# Designing a nanobody against a Clostridium L7Ae family protein

The target is a ribosomal L7Ae/L30e/S12e/Gadd45 family protein from an unclassified Clostridium.

Target sequence: MKDSFLQFLGIAKGAGKVLEGYNKCEDNIKKNKIYLLILSQDVSSNTLNKFLKYGNKYNIKVLTGYSKEELGYAIGHDEIKVIGITDRNMSKKLVDLHS

Starting nanobody, numbered sequentially along the chain: QVQLVESGGGLVRPGGSLRLSCAASGSISSLSFVGWYRQAPGKQRELVARIIVDDQKSYADSVKGRFTISRDNAKNAVYLQMNSLKPEDTAVYYCNAGDASRGDAEYWGQGTQVTVSS

Predicted complex (target, then binder):
Amino acid sequence: MKDSFLQFLGIAKGAGKVLEGYNKCEDNIKKNKIYLLILSQDVSSNTLNKFLKYGNKYNIKVLTGYSKEELGYAIGHDEIKVIGITDRNMSKKLVDLHS
Amino acid sequence: QVQLVESGGGLVRPGGSLRLSCAASGSISSLSFVGWYRQAPGKQRELVARIIVDDQKSYADSVKGRFTISRDNAKNAVYLQMNSLKPEDTAVYYCNAGDASRGDAEYWGQGTQVTVSS
């Protein structure tokens, strides 16, 4: 399936603007380096709650709606549940494509 | 502490419809997410549908196009409209919610039975 959001997520990965995984995103969100969080639709309620709390605290938008496999394939992995975007303009583009 | 109470389950024939309701004891407008899970006998609990901030909705692949989640903040209620029901939808359906403002609190209802059978 060709999806413009997932295609652009791959571009952000190739540009080195993607933080991959729970721990990397958690470590970097406090350093004001994340402009967008993307969570797979199949994250646990505990993980969802925690990153929604981080999003609210640091004023970072959180997107969901893709499976861990869809997100993973877009950035060259089998699966991934938590992604952070470290570029402001690419984050805005992803938000636009998600709507 | 938020209490969640499900209703609207029952017995329905294949192809039929049911609307599940989840009443919350407190305001749902402050909750980080609300959603529905289900568990069939002998199976793991699985996500059915979820609403998060900005009214973003997600659905399990097995229910896309048939189920619709919604919420009504004025009534403190979450709904699951289930159309074109199949025997495979038979399960206990649970309302679930989270409140990131209260130490990552998570709430579950006791469940409502949905049975789809000839």

All structures here are models, and the effects on binding are computed estimates that have not been tested in the lab.

## CDR2 and the target's loops

The first candidate combines p.Asp54Tyr in CDR2 with p.Asp99Ser in CDR3, and it ranks worse than the starting design, its parent. In the parent, binder Asp54 forms a salt bridge with target Lys61, while binder Asp99 only grazes target Asn49. A neutral tyrosine cannot keep that charge pairing, but the candidate has no reliable modeled pose, and neither mutation can be singled out. Both are dropped.

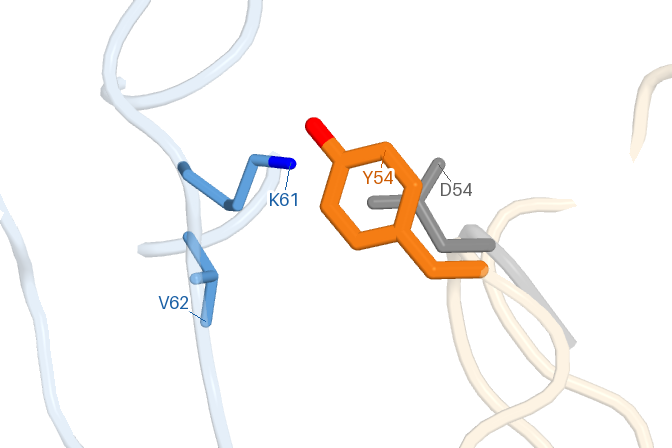
Close-up of p.Asp54Tyr beside target Lys61 and Val62, with the old side chain in gray, the new one in orange and target residues in blue. Dashes in these pictures mark polar contacts in a single prediction; the text counts only contacts that most of the models share.

With p.Ser58Gly, also in CDR2, predicted affinity is essentially unchanged. The serine lies at the fringe of target Gln41 and Gly65, and so does the glycine. Its hydroxyl seems to contribute little, and the parent stays as it is.

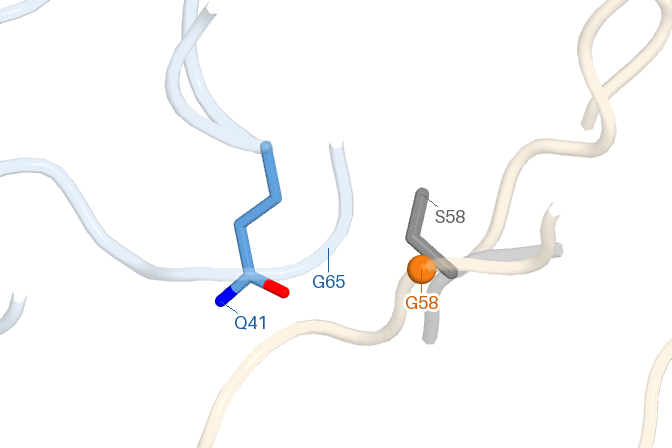
Position 58 with p.Ser58Gly, near target Gln41 and Gly65.

Pairing p.Ile52Arg in CDR2 with p.Ala105Gly in CDR3 is computed to be strongly unfavorable. Binder Ile52 normally nestles against target Leu48, Leu52 and Thr64, and the backbone of binder Ala105 hydrogen-bonds to target Asn49. Arginine would bring a charge into a largely hydrophobic patch, and glycine could loosen the loop. Either might explain why no trustworthy pose emerges, and neither is kept.

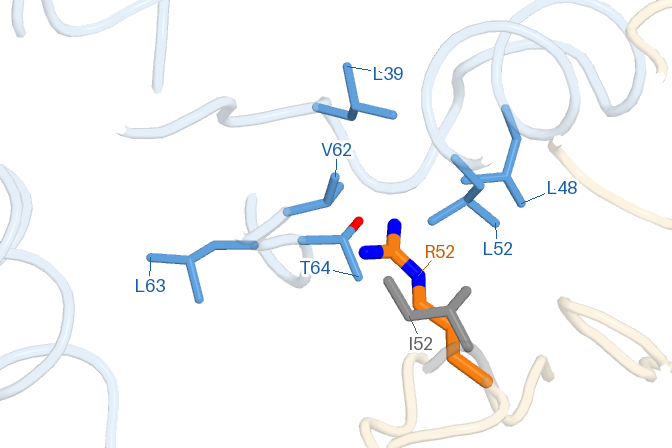
The p.Ile52Arg variant laid onto the parent's pose, among target Leu39, Leu48, Leu52, Val62, Leu63 and Thr64.

The CDR2 mutation p.Tyr59Phe ranks about level with the parent. Tyrosine has only a glancing contact with target Gln41, whereas phenylalanine reaches it through a backbone hydrogen bond, and binder Gln56 settles against target Thr64. These shifts bring no clear predicted benefit, so Tyr59 stays.

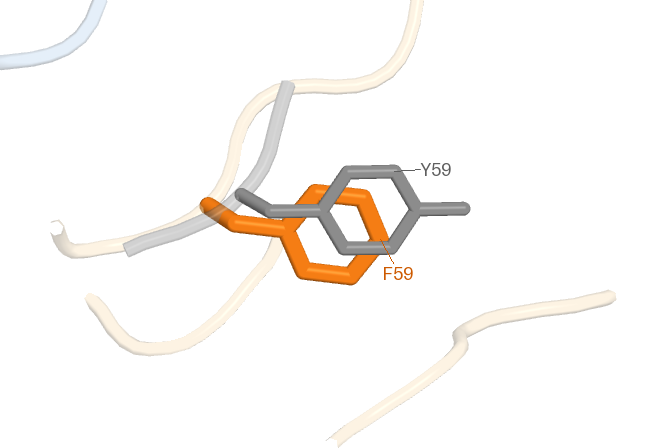
Close-up of p.Tyr59Phe, with no target residue near enough to be drawn.

## The helix around target Asn49

In CDR1, p.Phe33Met leaves predicted affinity about where it was. The phenylalanine covers target Ser45, Leu48, Asn49 and Leu52. Methionine retains all but Leu52, which binder Ala100 picks up, while binder Tyr37 loses its hydrogen bond to target Ser45. A long, flexible hydrophobic side chain appears to be a fair substitute for the ring, but the parent keeps Phe33.

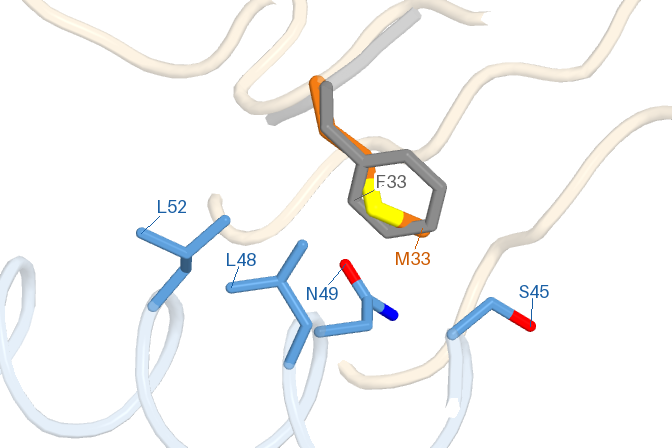
The p.Phe33Met mutation facing target Ser45, Leu48, Asn49 and Leu52.

The next candidate carries p.Ala100Tyr in CDR3 and is predicted to bind more tightly. Alanine touches target Asn49 and Lys53 and hydrogen-bonds to Asn49 through its backbone. Tyrosine preserves all this and extends along the helix to target Leu52 and Asn56. Nearby, binder Ser32 gains a hydrogen bond to target Asn49, and binder Asp104 a salt bridge with target Lys53. The broad ring probably helps by covering helix surface that a methyl group cannot reach. This candidate becomes the parent.

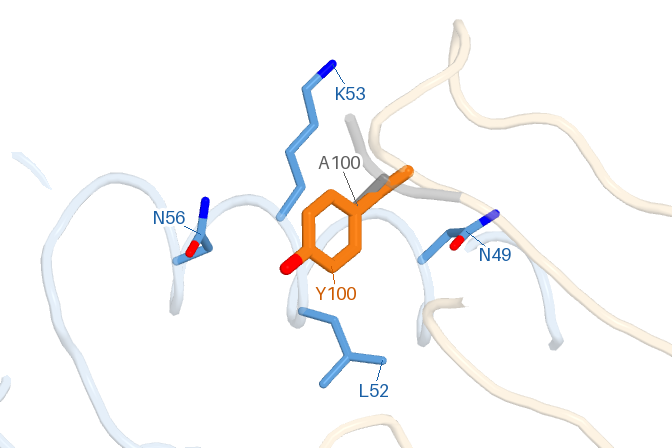
Position 100 with p.Ala100Tyr, alongside target Asn49, Leu52, Lys53 and Asn56.

## The CDR2 tip, target Leu52 and target Val62

A candidate with p.Val53Tyr in CDR2 and p.Arg102Asp in CDR3 ranks far worse than this parent. Neither original residue has a steady contact with the target. The new Tyr53 reaches target Leu52, while Asp102 remains unengaged. Meanwhile, binder Ser32 loses its bond to target Asn49, binder Phe33 leaves target Ser45, and the salt bridge from binder Asp54 to target Lys61 breaks. The pair is discarded.

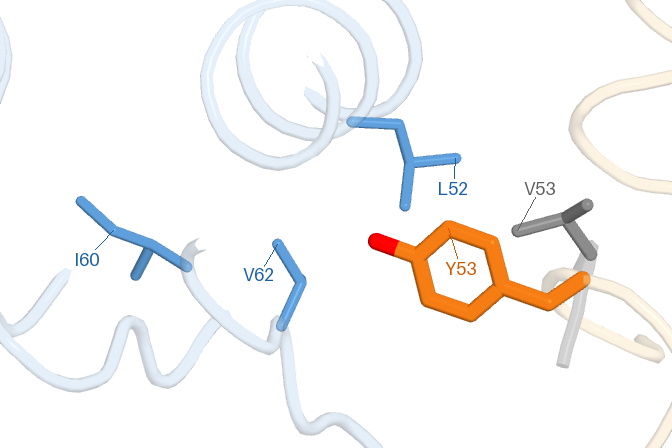
Close-up of p.Val53Tyr with target Leu52, Ile60 and Val62.

On its own, p.Val53Tyr is predicted to bind more weakly than the parent. The ring now meets both target Leu52 and Val62, but binder Phe33 slips off target Ser45 and Leu48, and binder Ser32 again lets go of target Asn49. The added contact seems to come at CDR1's expense, and the mutation is not adopted. The milder drop suggests that p.Arg102Asp added to the previous penalty, although position 102 has no contacts to explain it.

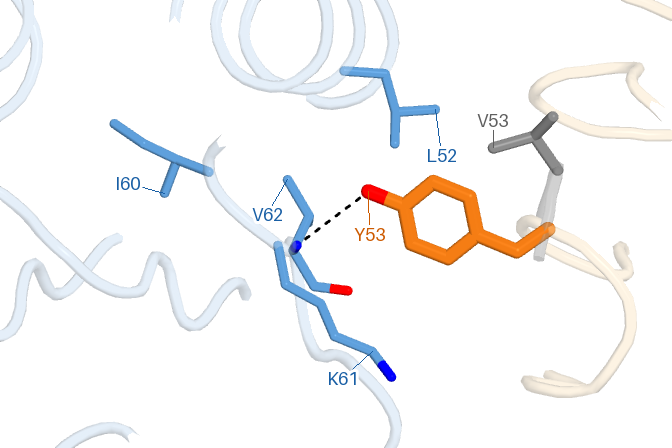
The single mutation p.Val53Tyr near target Leu52, Ile60, Lys61 and Val62.

When p.Val53Tyr is combined with p.Asp54Glu, predicted affinity increases. Where valine had no lasting contact, Tyr53 rests on target Leu52 and Val62 and also hydrogen-bonds to the Val62 backbone. Binder Ile52 reaches target Val62 too, binder Gln56 trades packing against target Thr64 for His98, and the CDR1 contacts survive.

Glu54 gives up the salt bridge to target Lys61 and has no steady partner, yet it is all that separates this candidate from the previous one. Its effect is presumably indirect, perhaps letting the loop seat the tyrosine without disturbing CDR1. Both mutations go into the new parent.

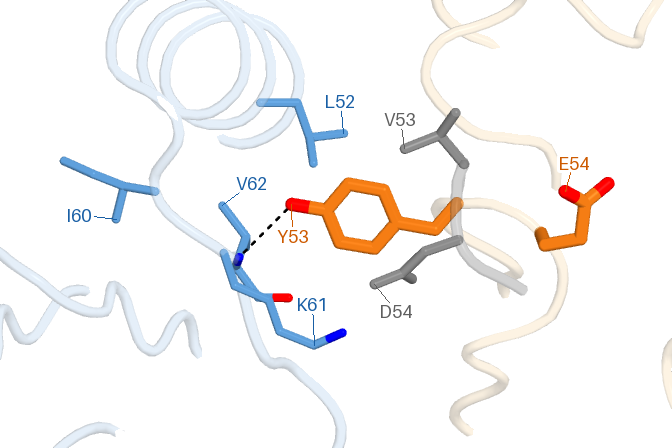
The p.Val53Tyr and p.Asp54Glu pair beside target Leu52, Ile60, Lys61 and Val62.

Next comes p.Tyr53Arg, which is expected to be a much weaker binder. Arginine still touches target Leu52 but loses both the packing and the hydrogen bond at target Val62, and binder Ile52 withdraws from Val62 as well. A flexible, charged side chain is probably a poor match for these hydrophobic neighbors, so Tyr53 remains.

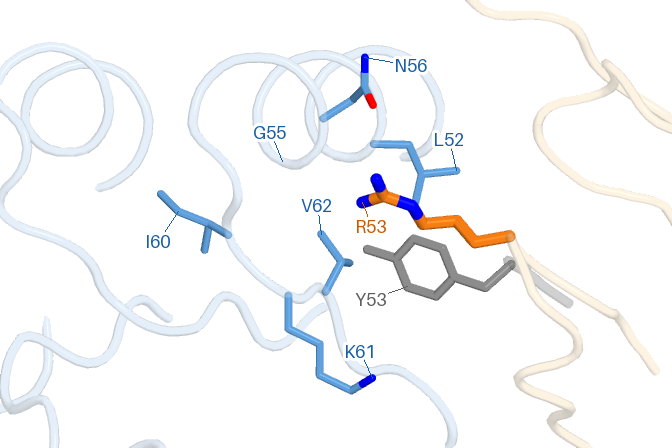
Close-up of p.Tyr53Arg with target Leu52, Gly55, Asn56, Ile60, Lys61 and Val62.

## The hydrophobic patch and the adjoining helix

With p.Ile52Leu, predicted affinity decreases sharply. The parent's isoleucine fits among target Leu48, Leu52, Val62 and Thr64, whereas the leucine candidate cannot be placed on the target with confidence. The two side chains have the same size and similar hydrophobicity, so the position of the branch may be what matters. The parent is unchanged.

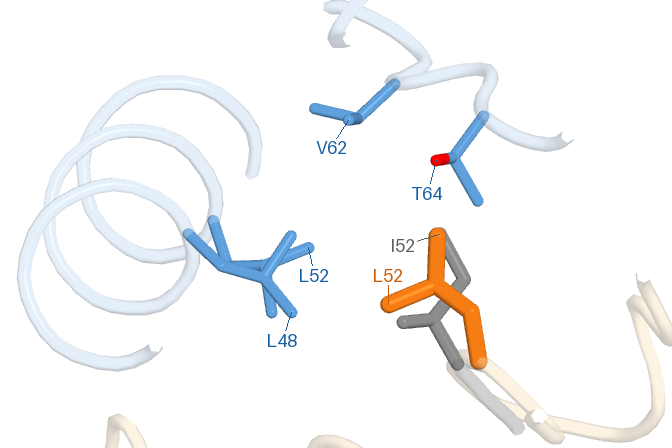
The p.Ile52Leu mutation among target Leu48, Leu52, Val62 and Thr64.

Making the reversions p.Tyr53Val and p.Tyr100Ala together gives a candidate that ranks far worse. Val53 only brushes target Leu52 and misses Val62, Ala100 falls short of target Asn56, and binder Ile52 loses target Leu52 and Val62. Binder Glu54 now forms a salt bridge with target Lys61, which evidently does not make up for the missing rings. Neither reversion is kept.

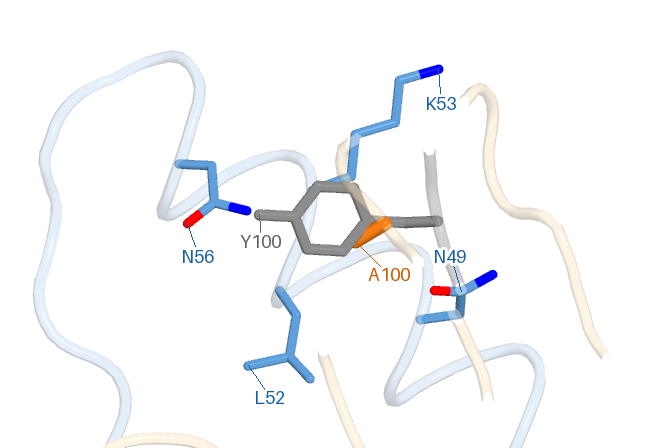
Close-up of p.Tyr100Ala from the double reversion, with target Asn49, Leu52, Lys53 and Asn56.

The mutation p.Ile52Tyr is computed to be highly unfavorable. No dependable pose remains to show what replaces the isoleucine's contacts with target Leu48, Leu52, Val62 and Thr64. The ring may be too bulky, which, together with the leucine result, suggests a site that is selective about shape. Ile52 stays.

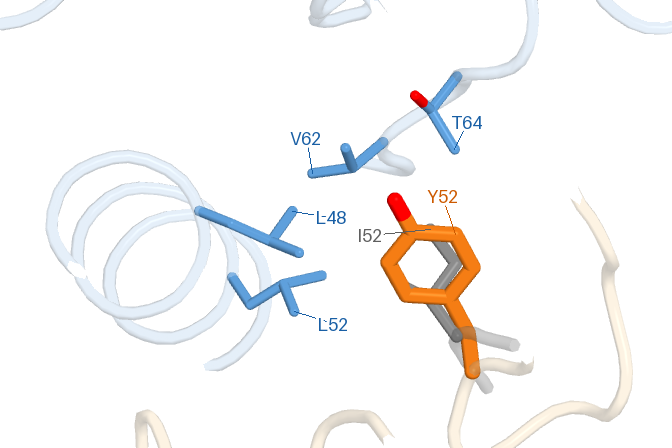
The p.Ile52Tyr variant laid onto the parent's pose, with target Leu48, Leu52, Val62 and Thr64.

Combining p.Tyr53Ile with p.Asp99Gln produces a candidate predicted to bind much more weakly. Isoleucine lacks the reach and the hydroxyl of the tyrosine that engages target Leu52 and Val62, while binder Asp99 had only a marginal contact with target Asn49. That makes position 53 the likelier cause, but the modeled pose is uncertain and the mutations are not tested separately. Both are set aside.

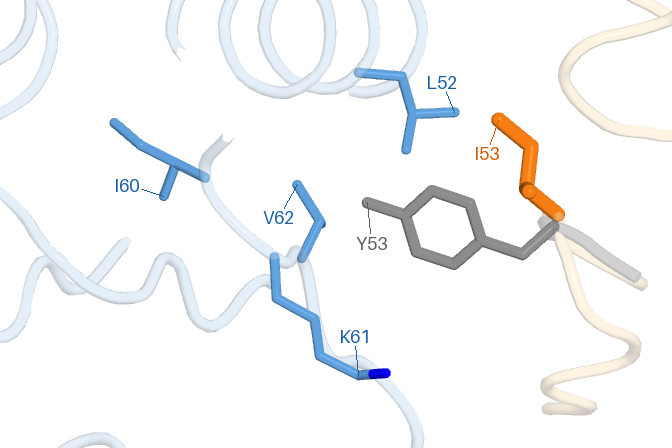
Position 53 with p.Tyr53Ile, near target Leu52, Ile60, Lys61 and Val62.

Taken alone, p.Tyr100Ala ranks far below the parent. Alanine keeps the backbone hydrogen bond to target Asn49 and still touches Leu52 and Lys53, but no longer reaches Asn56. Binder Ser32 loses its bond to target Asn49, and binder Asp104 its salt bridge with target Lys53. Both arrived with Tyr100, so the ring appears to organize its neighbors as well as cover the helix. The tyrosine is retained.

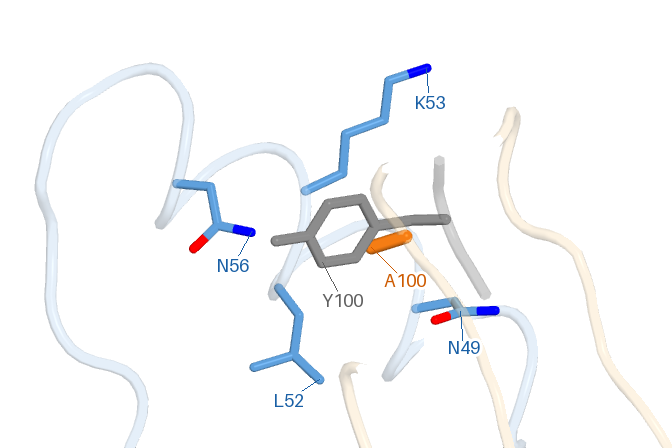
The single mutation p.Tyr100Ala beside target Asn49, Leu52, Lys53 and Asn56.

## The flanks near target Ser45 and Gln41

For p.Phe33Leu together with p.Tyr59Leu, predicted affinity falls steeply. Leu33 merely skims target Asn49 and Leu52, where phenylalanine lay across the helix, and Leu59 loses the tyrosine's faint contact with target Gln41. Hydrogen bonds from binder Ser32 and Asp104 to target Asn49 also disappear. Since methionine was tolerated at position 33 in an earlier parent, leucine may lack the necessary reach, though position 59 could share the blame. The pair is not carried forward.

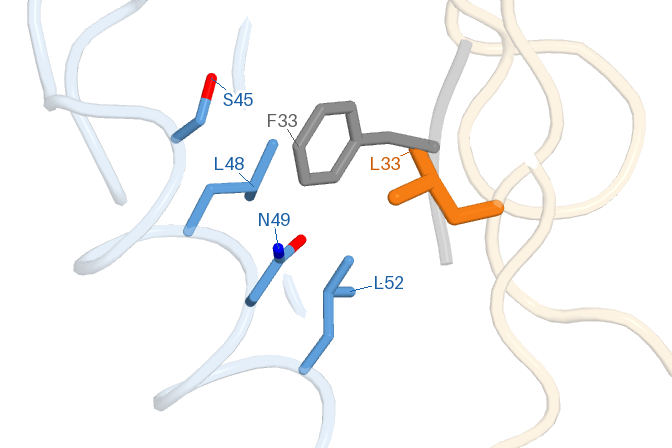
Close-up of p.Phe33Leu with target Ser45, Leu48, Asn49 and Leu52.

The candidate with p.Ser58Leu is expected to be a weaker binder than the parent. Leucine makes real contact with target Gln41 and Thr64, which serine hardly reaches. However, binder Phe33 lifts off target Ser45 and Leu48, and binder Ser32 loses its bond to target Asn49. Given that glycine made little difference here, the extra bulk may be nudging the nanobody off the helix. Ser58 is kept.

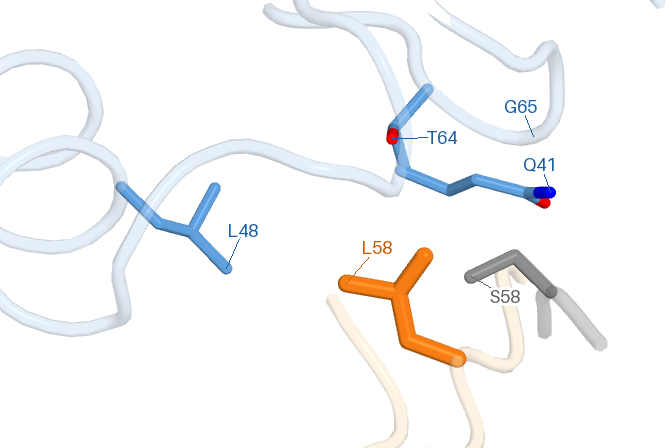
The p.Ser58Leu mutation near target Gln41, Leu48, Thr64 and Gly65.

## What this target wants from a binder

The best design overall carries p.Val53Tyr, p.Asp54Glu and p.Ala100Tyr. It ranks far better than the starting nanobody, and its interface is modeled with confidence.

Final sequence: QVQLVESGGGLVRPGGSLRLSCAASGSISSLSFVGWYRQAPGKQRELVARIIYEDQKSYADSVKGRFTISRDNAKNAVYLQMNSLKPEDTAVYYCNAGDYSRGDAEYWGQGTQVTVSS

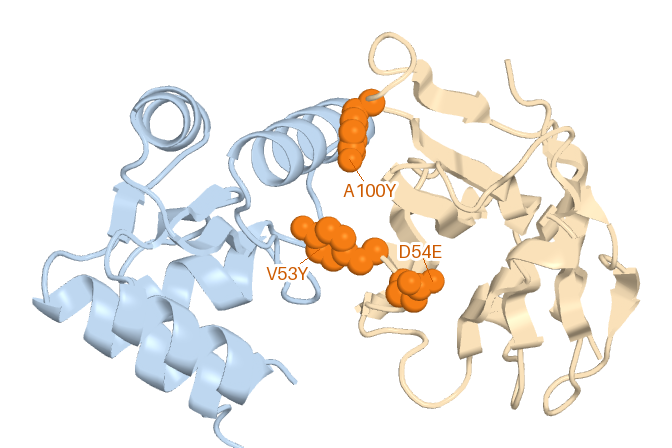
The whole final complex, with the target in pale blue, the binder in pale orange and the side chains that differ from the start as orange spheres.

The predictions favor well-fitted hydrophobic cover over target Leu48, Leu52 and Val62. Binder position 52 prefers isoleucine, and even leucine is a poor replacement. Position 33 suits phenylalanine, with methionine tolerated in the starting design. Tyrosine is favored at 100, spanning the target helix from Asn49 to Asn56, and at 53, bridging target Leu52 and Val62. Tyr53 is predicted to help when accompanied by Glu54, but not by Asp54.

Polar contacts surround this core in the model. Target Asn49 hydrogen-bonds with binder Ser32 and the backbones of binder Tyr100, Asp104 and Ala105. Binder Asp104 also pairs with target Lys53, and binder Gln56 bonds to the target backbone at Val62 and Thr64. The salt bridge to target Lys61 appears dispensable.

The predictions argue against reshaping position 52, putting arginine at 53, shrinking the side chain at 100 or adding bulk at 58. They also discourage winning a new contact at the edge if it pulls binder Phe33 and Ser32 away from the target helix.